The starting design was a 94-residue helical minibinder that lay against dihydroneopterin aldolase from Staphylococcus aureus, an enzyme of folate synthesis.

Target sequence: MQDTIFLKGMRFYGYHGALSAENEIGQIFKVDVTLKVDLSEAGRTDNVIDTVHYGEVFEEVKSIMEGKAVNLLEHLAERIANRINSQYNRVMETKVRITKENPPIPGHYDGVGIEIVRENK

Starting binder sequence: SEERREEVKAEARELLRELAPIEEEILQAARGLARPVDAEERLERQLKILDSGDDEKAAEMFAMLFNLFRRNPGPGNAERARRYLGLAAYFARR

Structure prediction before any mutation:
């Protein structure tokens, strides 16, 4: 089974980063979240209680991304995955990608980032 | 030279002031959500970095601005990105 719920292209203004200019000026972080969830029950029942509410997931991601600045994208992604896995038993796996599109490193690229995958239990 | 350094800072200051509204437009257009820090506050923080004498931090800031303009199409943004790349390189030397 490969059913997923996804939130793609969420953008937050934050001050995360290991470099002091990042902490002072801020930048936009793009976050993509993909949740592995069996959607067959909700598909039969048409009942919101039988799925994972992506609006609530968005608010959890926002809370972390707009919270206290941290040094590493890896730390942000870990916190997001752990928060979602702990709050939603229906989620079997959380995938989180965080991208700095405007990093303090000159070069010709579309961005830099990380992606993690965390199974629930 | 110190005289040349002050000329570069003055030029950089004027560029930051000139482009602050365009920078805000870029950031707002990239929005999925809430507005970024307003342009006046962001500019004030940028000028503080420039005036601090911390060249490494200035170089980081201009690299971020280079990438912001480079990745966002618009009239003149490629040239604006090149100006910021030049500033990043200038302040990155030790």
């Amino acid at each position: 089974m490969q059913d997923t719920i996804f939130l793609k292209g969420m953008r937050f203004y934050g001050y995360h980063g290991a470099l002091s200019a990042e902490n002072e000026i801020g930048q936009i972080f793009k976050v993509d979240v993909t949740l592995k969830v069996d959607l067959s029950e909700a598909g039969r029942t048409d009942n919101v209680i039988d799925t994972v509410h992506y609006g609530e997931v968005f608010e959890e991601v926002k809370s972390i991304m707009e919270g206290k600045a941290v040094n590493l994208l890896e730390h942000l992604a870990e916190r997001i995955a752990n928060r979602i896995n702990s709050q939603y038993n229906r989620v079997m796996e959380t995938k989180v990608r965080i991208t700095k599109e405007n990093p303090p490193i000159p070069g010709h690229y579309d961005g830099v980032g990380i992606e993690i995958v965390r199974e629930n239990k | 030279s110190e005289e040349r350094r002050e000329e570069v800072k003055a030029e950089a200051r004027e560029l930051l002031r000139e482009l602050a509204p365009i920078e805000e437009e870029i950031l707002q257009a990239a929005r999925g959500l809430a507005r970024p820090v307003d342009a006046e506050e962001r500019l004030e923080r940028q000028l503080k970095i420039l005036d601090s004498g911390d060249d490494e931090k200035a170089a980081e800031m201009f690299a971020m601005l280079f990438n912001l303009f480079r990745r966002n199409p618009g009239p003149g943004n490629a040239e604006r990105a090149r100006r910021y790349l030049g500033l990043a390189a200038y302040f990155a030397r030790r």

Every structure and effect on binding described here was computed by a prediction model, not measured.

The binder's third helix supplied most of the interface, running from the target's A21 and E24 to its proline-rich loop, E101 to D110. From the second helix, R42 and R45 hydrogen-bonded to target Y13 and Y15, while binder L27, P36 and V37 gathered around Y13. Each variant was made from, and compared with, the best design so far, called the parent sequence.

The first variant changed L to V at position 27, N to S at position 67 and R to Y at position 71. L27 had rested on target Y13 and I28, N67 had hydrogen-bonded to the target backbone at P103 and I105, and R71 had formed salt bridges with target E101 and D110. The variant ranked lower, and the model could not place it reliably. Serine may have been too short for asparagine's backbone bonds, but no single mutation could be blamed.

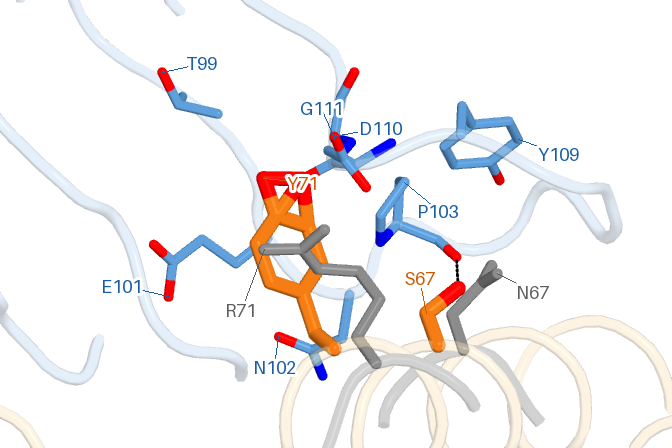
R to Y at position 71 and N to S at position 67 near target E101, N102, P103 and D110, with old side chains gray, new ones orange and target residues blue. The close-ups each come from a single predicted structure, whose polar contacts are dashed; the discussion ignores those that don't recur across predictions.

Next came M to Q at position 64, F to Y at position 66 and N to R at position 67. M64 had sat among target A21, E22, Q27 and P104, F66 had covered target P106 and G107, and N67 had held that loop's backbone. This combination was predicted to bind worse. No dependable pose emerged, so contacts could not explain it, although N67 had again been replaced.

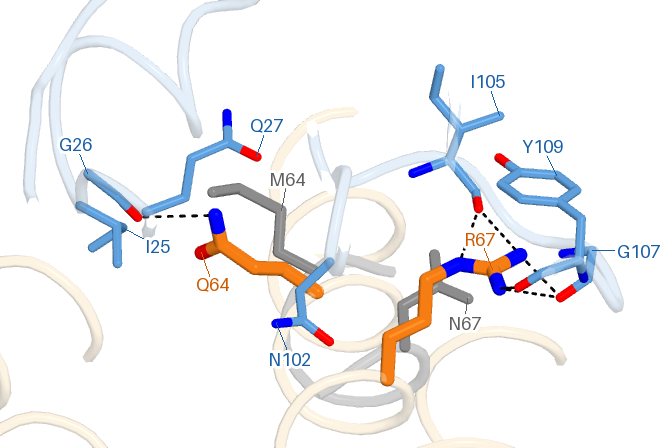
N to R at position 67 and M to Q at position 64, near target I25, Q27, N102 and I105.

Another variant combined R to Y at position 5, A to S at position 34 and A to K at position 58, none of which had consistently touched the target. It ranked higher and became the parent sequence. Only S34, in the loop after the first helix, reached the target, grazing R11, F12 and E66. A small polar group may have suited that partly charged patch, but its contribution was not isolated.

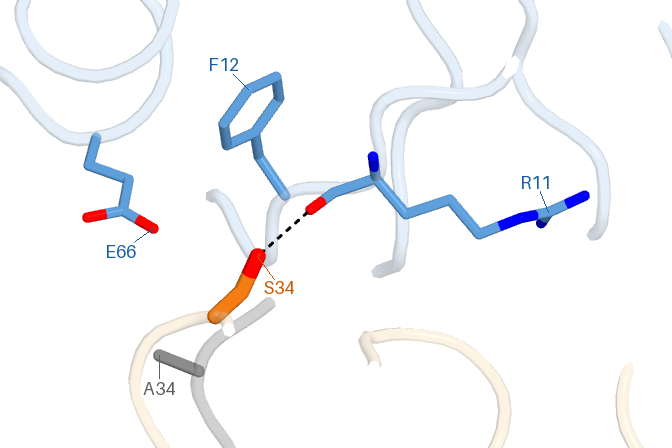
A to S at position 34, with target R11, F12 and E66.

M to H at position 64 was then paired with N to T at position 67. The methionine had lain between the target's A21 to Q27 stretch and P104, and the asparagine had bonded to target P103 and I105. The pair probably ranked lower and was dropped. H64 touched target I25 and P104 and bonded to the N102 backbone, while T67 kept the P103 bond but lost I105. Threonine's shorter reach was a plausible cause, though contacts also shifted elsewhere.

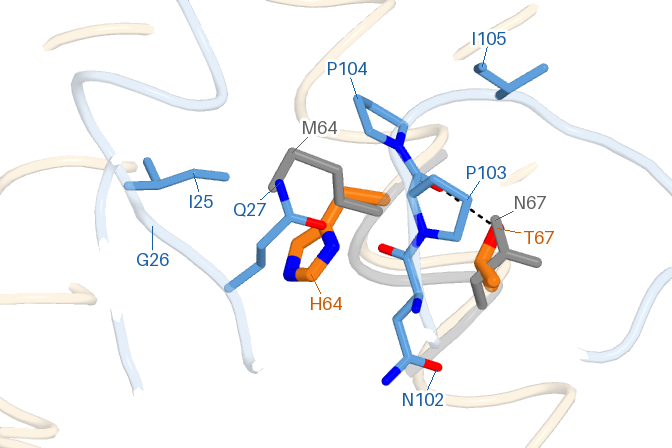
M to H at position 64 and N to T at position 67, with target I25 and N102 to I105.

The next mutations were L to A at position 19, which had no lasting target contact, and R to N at position 71, which had paired with target E101 and D110. Predicted binding improved, and both were carried forward. A19 stayed off the interface, N71 kept only a hydrogen bond to the target's E101 backbone, and binder E60 gained one to the backbone of target A21. The salt bridges appeared dispensable, perhaps because exposed charge pairs gain little over contact with water, though either mutation could have supplied the benefit.

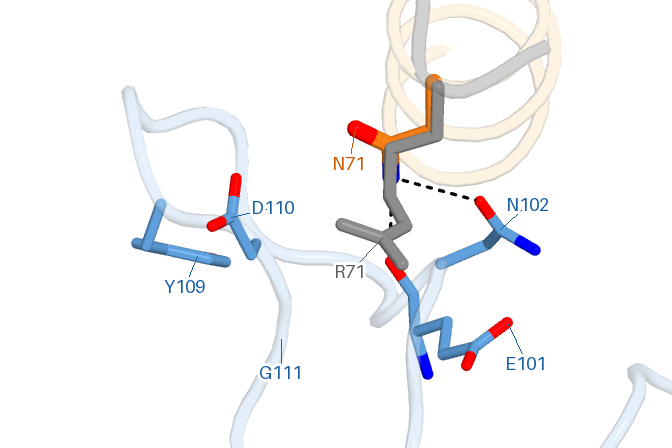
R to N at position 71, with target E101, N102 and D110.

R to H at position 35 came with R to Y at position 45. R35 had brushed target Y13 and E66, and R45 had hydrogen-bonded to the backbone of target E24. The variant ranked lower. H35 made no consistent contact, Y45 only skimmed target E24 and I25, and binder E60 let go of target A21. Long, positive side chains may have better suited these acidic surroundings.

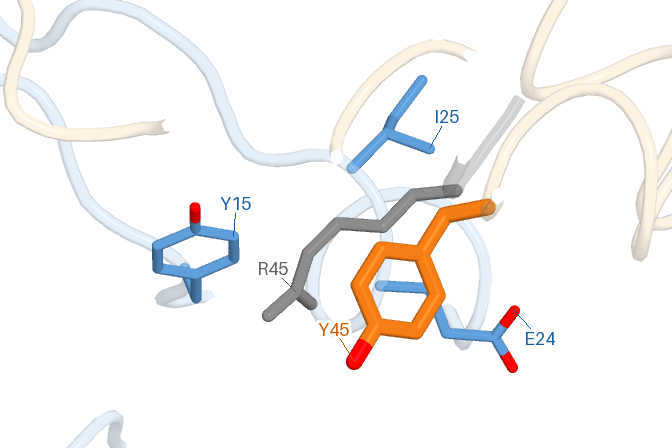
R to Y at position 45, with target Y15, E24 and I25.

Aromatic rings were introduced by L to W at position 33, V to F at position 37 and K to H at position 57. L33 had leaned on target F12 and Y13, V37 on Y13, and K57 on A21 and its salt-bridge partner E24. The result was predicted to bind slightly worse. W33 reached target R11, F12 and F58, but F37 hardly met Y13, and H57 exchanged the salt bridge for a bond to the target's A21 backbone. Gains and losses may have nearly cancelled.

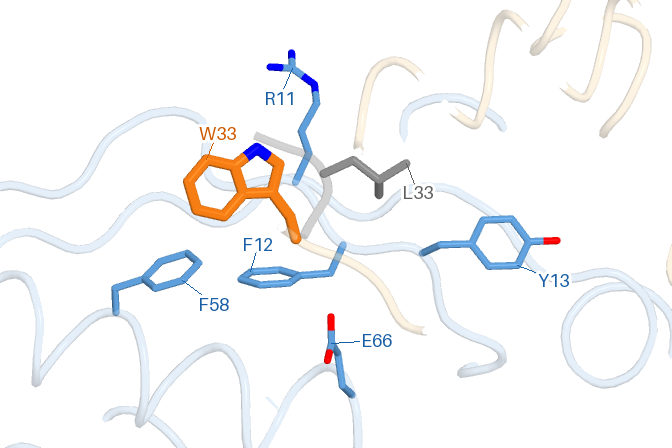
L to W at position 33, with target R11, F12, Y13 and F58.

Q to N at position 28 shortened a first-helix side chain that had no regular target partner. It ranked slightly higher and joined the parent sequence. N28 also stayed clear, but binder L33 now met target I28, and binder R45 lay against and hydrogen-bonded to target Y15. The effect was presumably indirect, perhaps a small change in how the nearby loop sat.

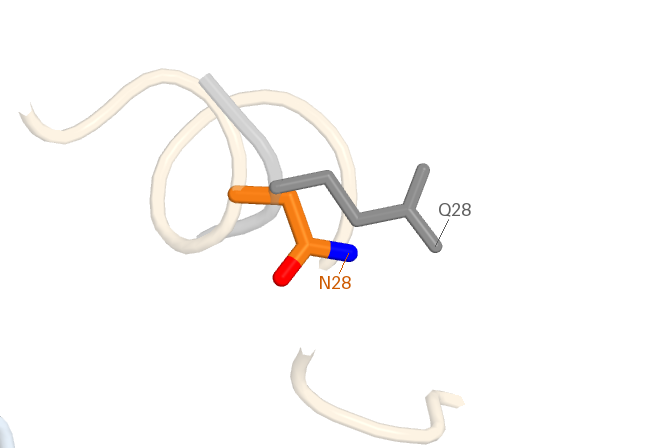
Q to N at position 28, with no target residue close enough to draw.

M to G at position 64 removed the side chain that had touched target A21, E22, I25, Q27 and P104. The ranking was about the same, and the parent sequence was retained. G64 only grazed target N102 to P104, while binder Q46 and I49 closed on target I25 and binder R42 and R45 each lost a hydrogen bond. Repacking may have compensated, so the methionine seemed less important than its contacts implied.

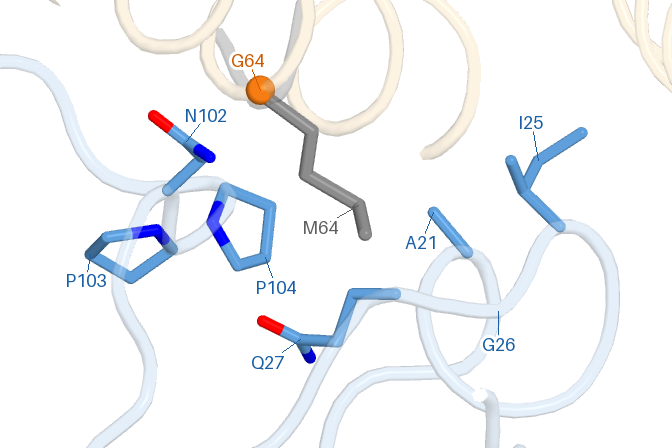
M to G at position 64, with target A21, I25, Q27 and P104.

E to A at position 44 took a charge off the second helix, at a site without sustained target contact. Predicted binding was essentially unchanged, and the mutation was not kept. A44 remained outside the interface, and small gains elsewhere may have offset the lost contact between binder R45 and target Y15.

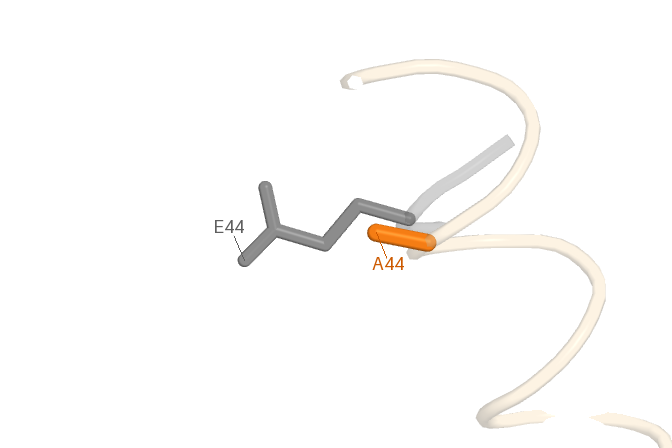
E to A at position 44, with no target residue in drawing range.

A to E at position 20 added a charge to the first helix, also outside the interface. This variant was predicted to bind better and became the parent sequence. E20 did not engage the target, but binder R35 gained a salt bridge with target E66, and binder R42 bonded to the backbone of target G26. Those additions could account for the gain, though the contacts did not show how E20 caused them.

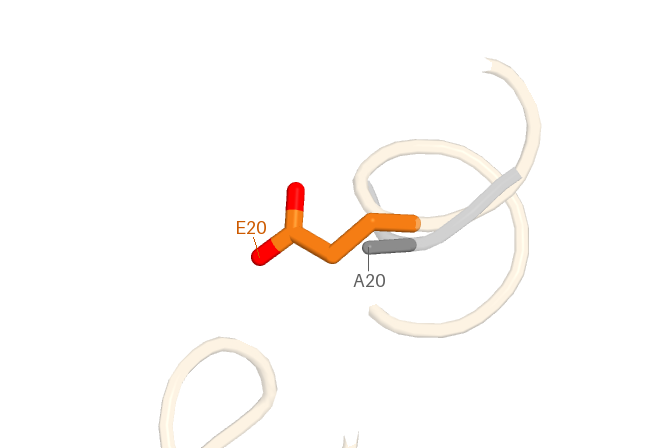
A to E at position 20, with no target residue near enough to show.

R to W at position 31 altered a loop residue whose backbone had hydrogen-bonded to target R11. It ranked lower. W31 still bonded to R11, backbone to backbone, but binder G32 lost its own bond there, and binder L33 moved from target R11 and I28 to F12. The bulky ring seemed to have pushed the loop into a poorer arrangement.

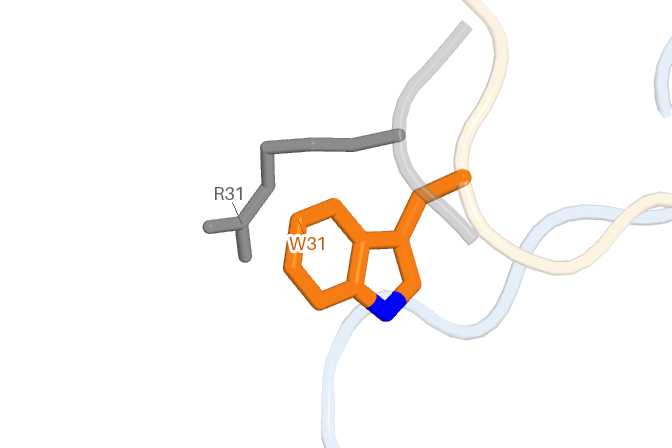
R to W at position 31, with the old binder laid onto the new pose and no target residue close enough to draw.

F to W at position 66 enlarged the ring resting on target P106. The variant ranked about level with the parent sequence, which stayed in place. W66 extended across target P106, G107 and H108, but binder L85 lost its contact with P106, among other shifts. The larger ring apparently redistributed packing without improving it.

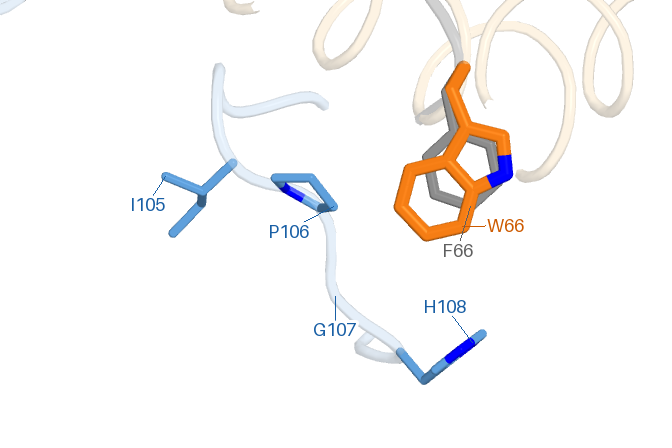
F to W at position 66, with target I105, P106, G107 and H108.

G to E at position 32 gave a side chain to a residue that had bonded backbone to backbone with target R11. It was predicted to bind far worse. E32 had no stable hold on the target, binder R31 lost its bond to R11, and binder L33 left target R11 and I28. Glycine permits backbone angles and close approaches that other residues resist, and the loop likely depended on that freedom.

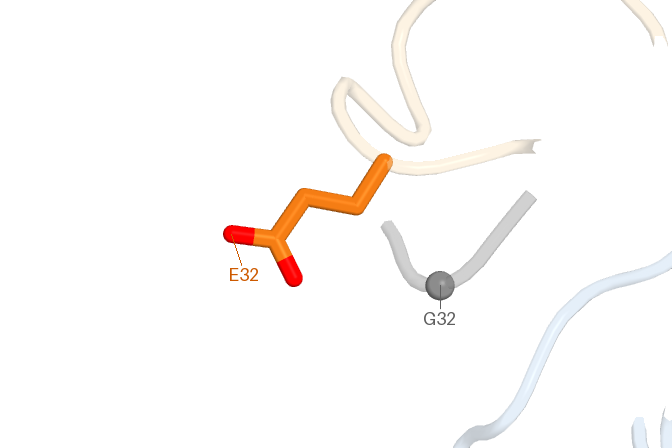
G to E at position 32, with the old binder laid onto the new pose and no target residue in drawing range.

L to N at position 68 replaced a side chain that had lain against target N102, to which its backbone also hydrogen-bonded. The variant probably ranked lower and was not kept. N68 preserved both interactions, so the contacts offered no explanation. Asparagine's weaker preference for helices was one possibility.

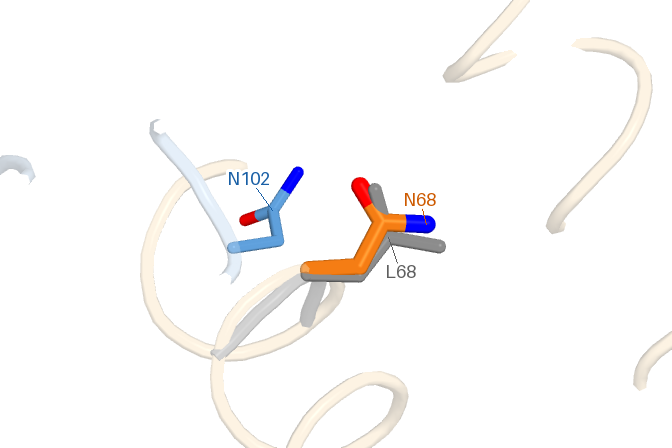
L to N at position 68, with target N102.

The best design overall was the variant that introduced E20, which also carried Y5, A19, N28, S34, K58 and N71. It ranked far higher than the start, and its interface was predicted with moderate confidence.

Final binder sequence: SEERYEEVKAEARELLREAEPIEEEILNAARGLSRPVDAEERLERQLKILDSGDDEKKAEMFAMLFNLFRNNPGPGNAERARRYLGLAAYFARR

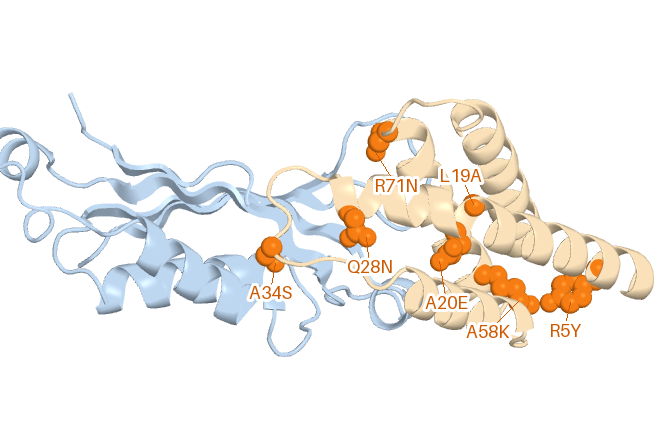
The whole final complex, with the target pale blue, the binder pale orange and side chains that differ from the start as orange spheres.

The predictions favored a binder whose loop lay closely along the target strand at R11. That meant glycine at position 32, with L33 against target R11 and I28, and a small polar S34 and positive R35 facing target E66. In the middle of the interface, binder R42, R45 and K57 offered long, positive side chains to target Y13, Y15 and E24. Along the target's proline-rich loop, the favored design used asparagines at positions 67 and 71 for backbone hydrogen bonds, an aromatic ring at 66 over target P106 and, less certainly, leucine at 68. Every replacement of N67 ranked lower or probably lower, though none was tested alone.

The predictions argued most strongly against glutamate at position 32, and also against tryptophan at 31 and replacing R35 and R45 together. Extra bulk at 66 earned nothing, and position 64 tolerated losing its side chain. Binder positions 20 and 28 showed that mutations outside the interface could also improve predicted binding.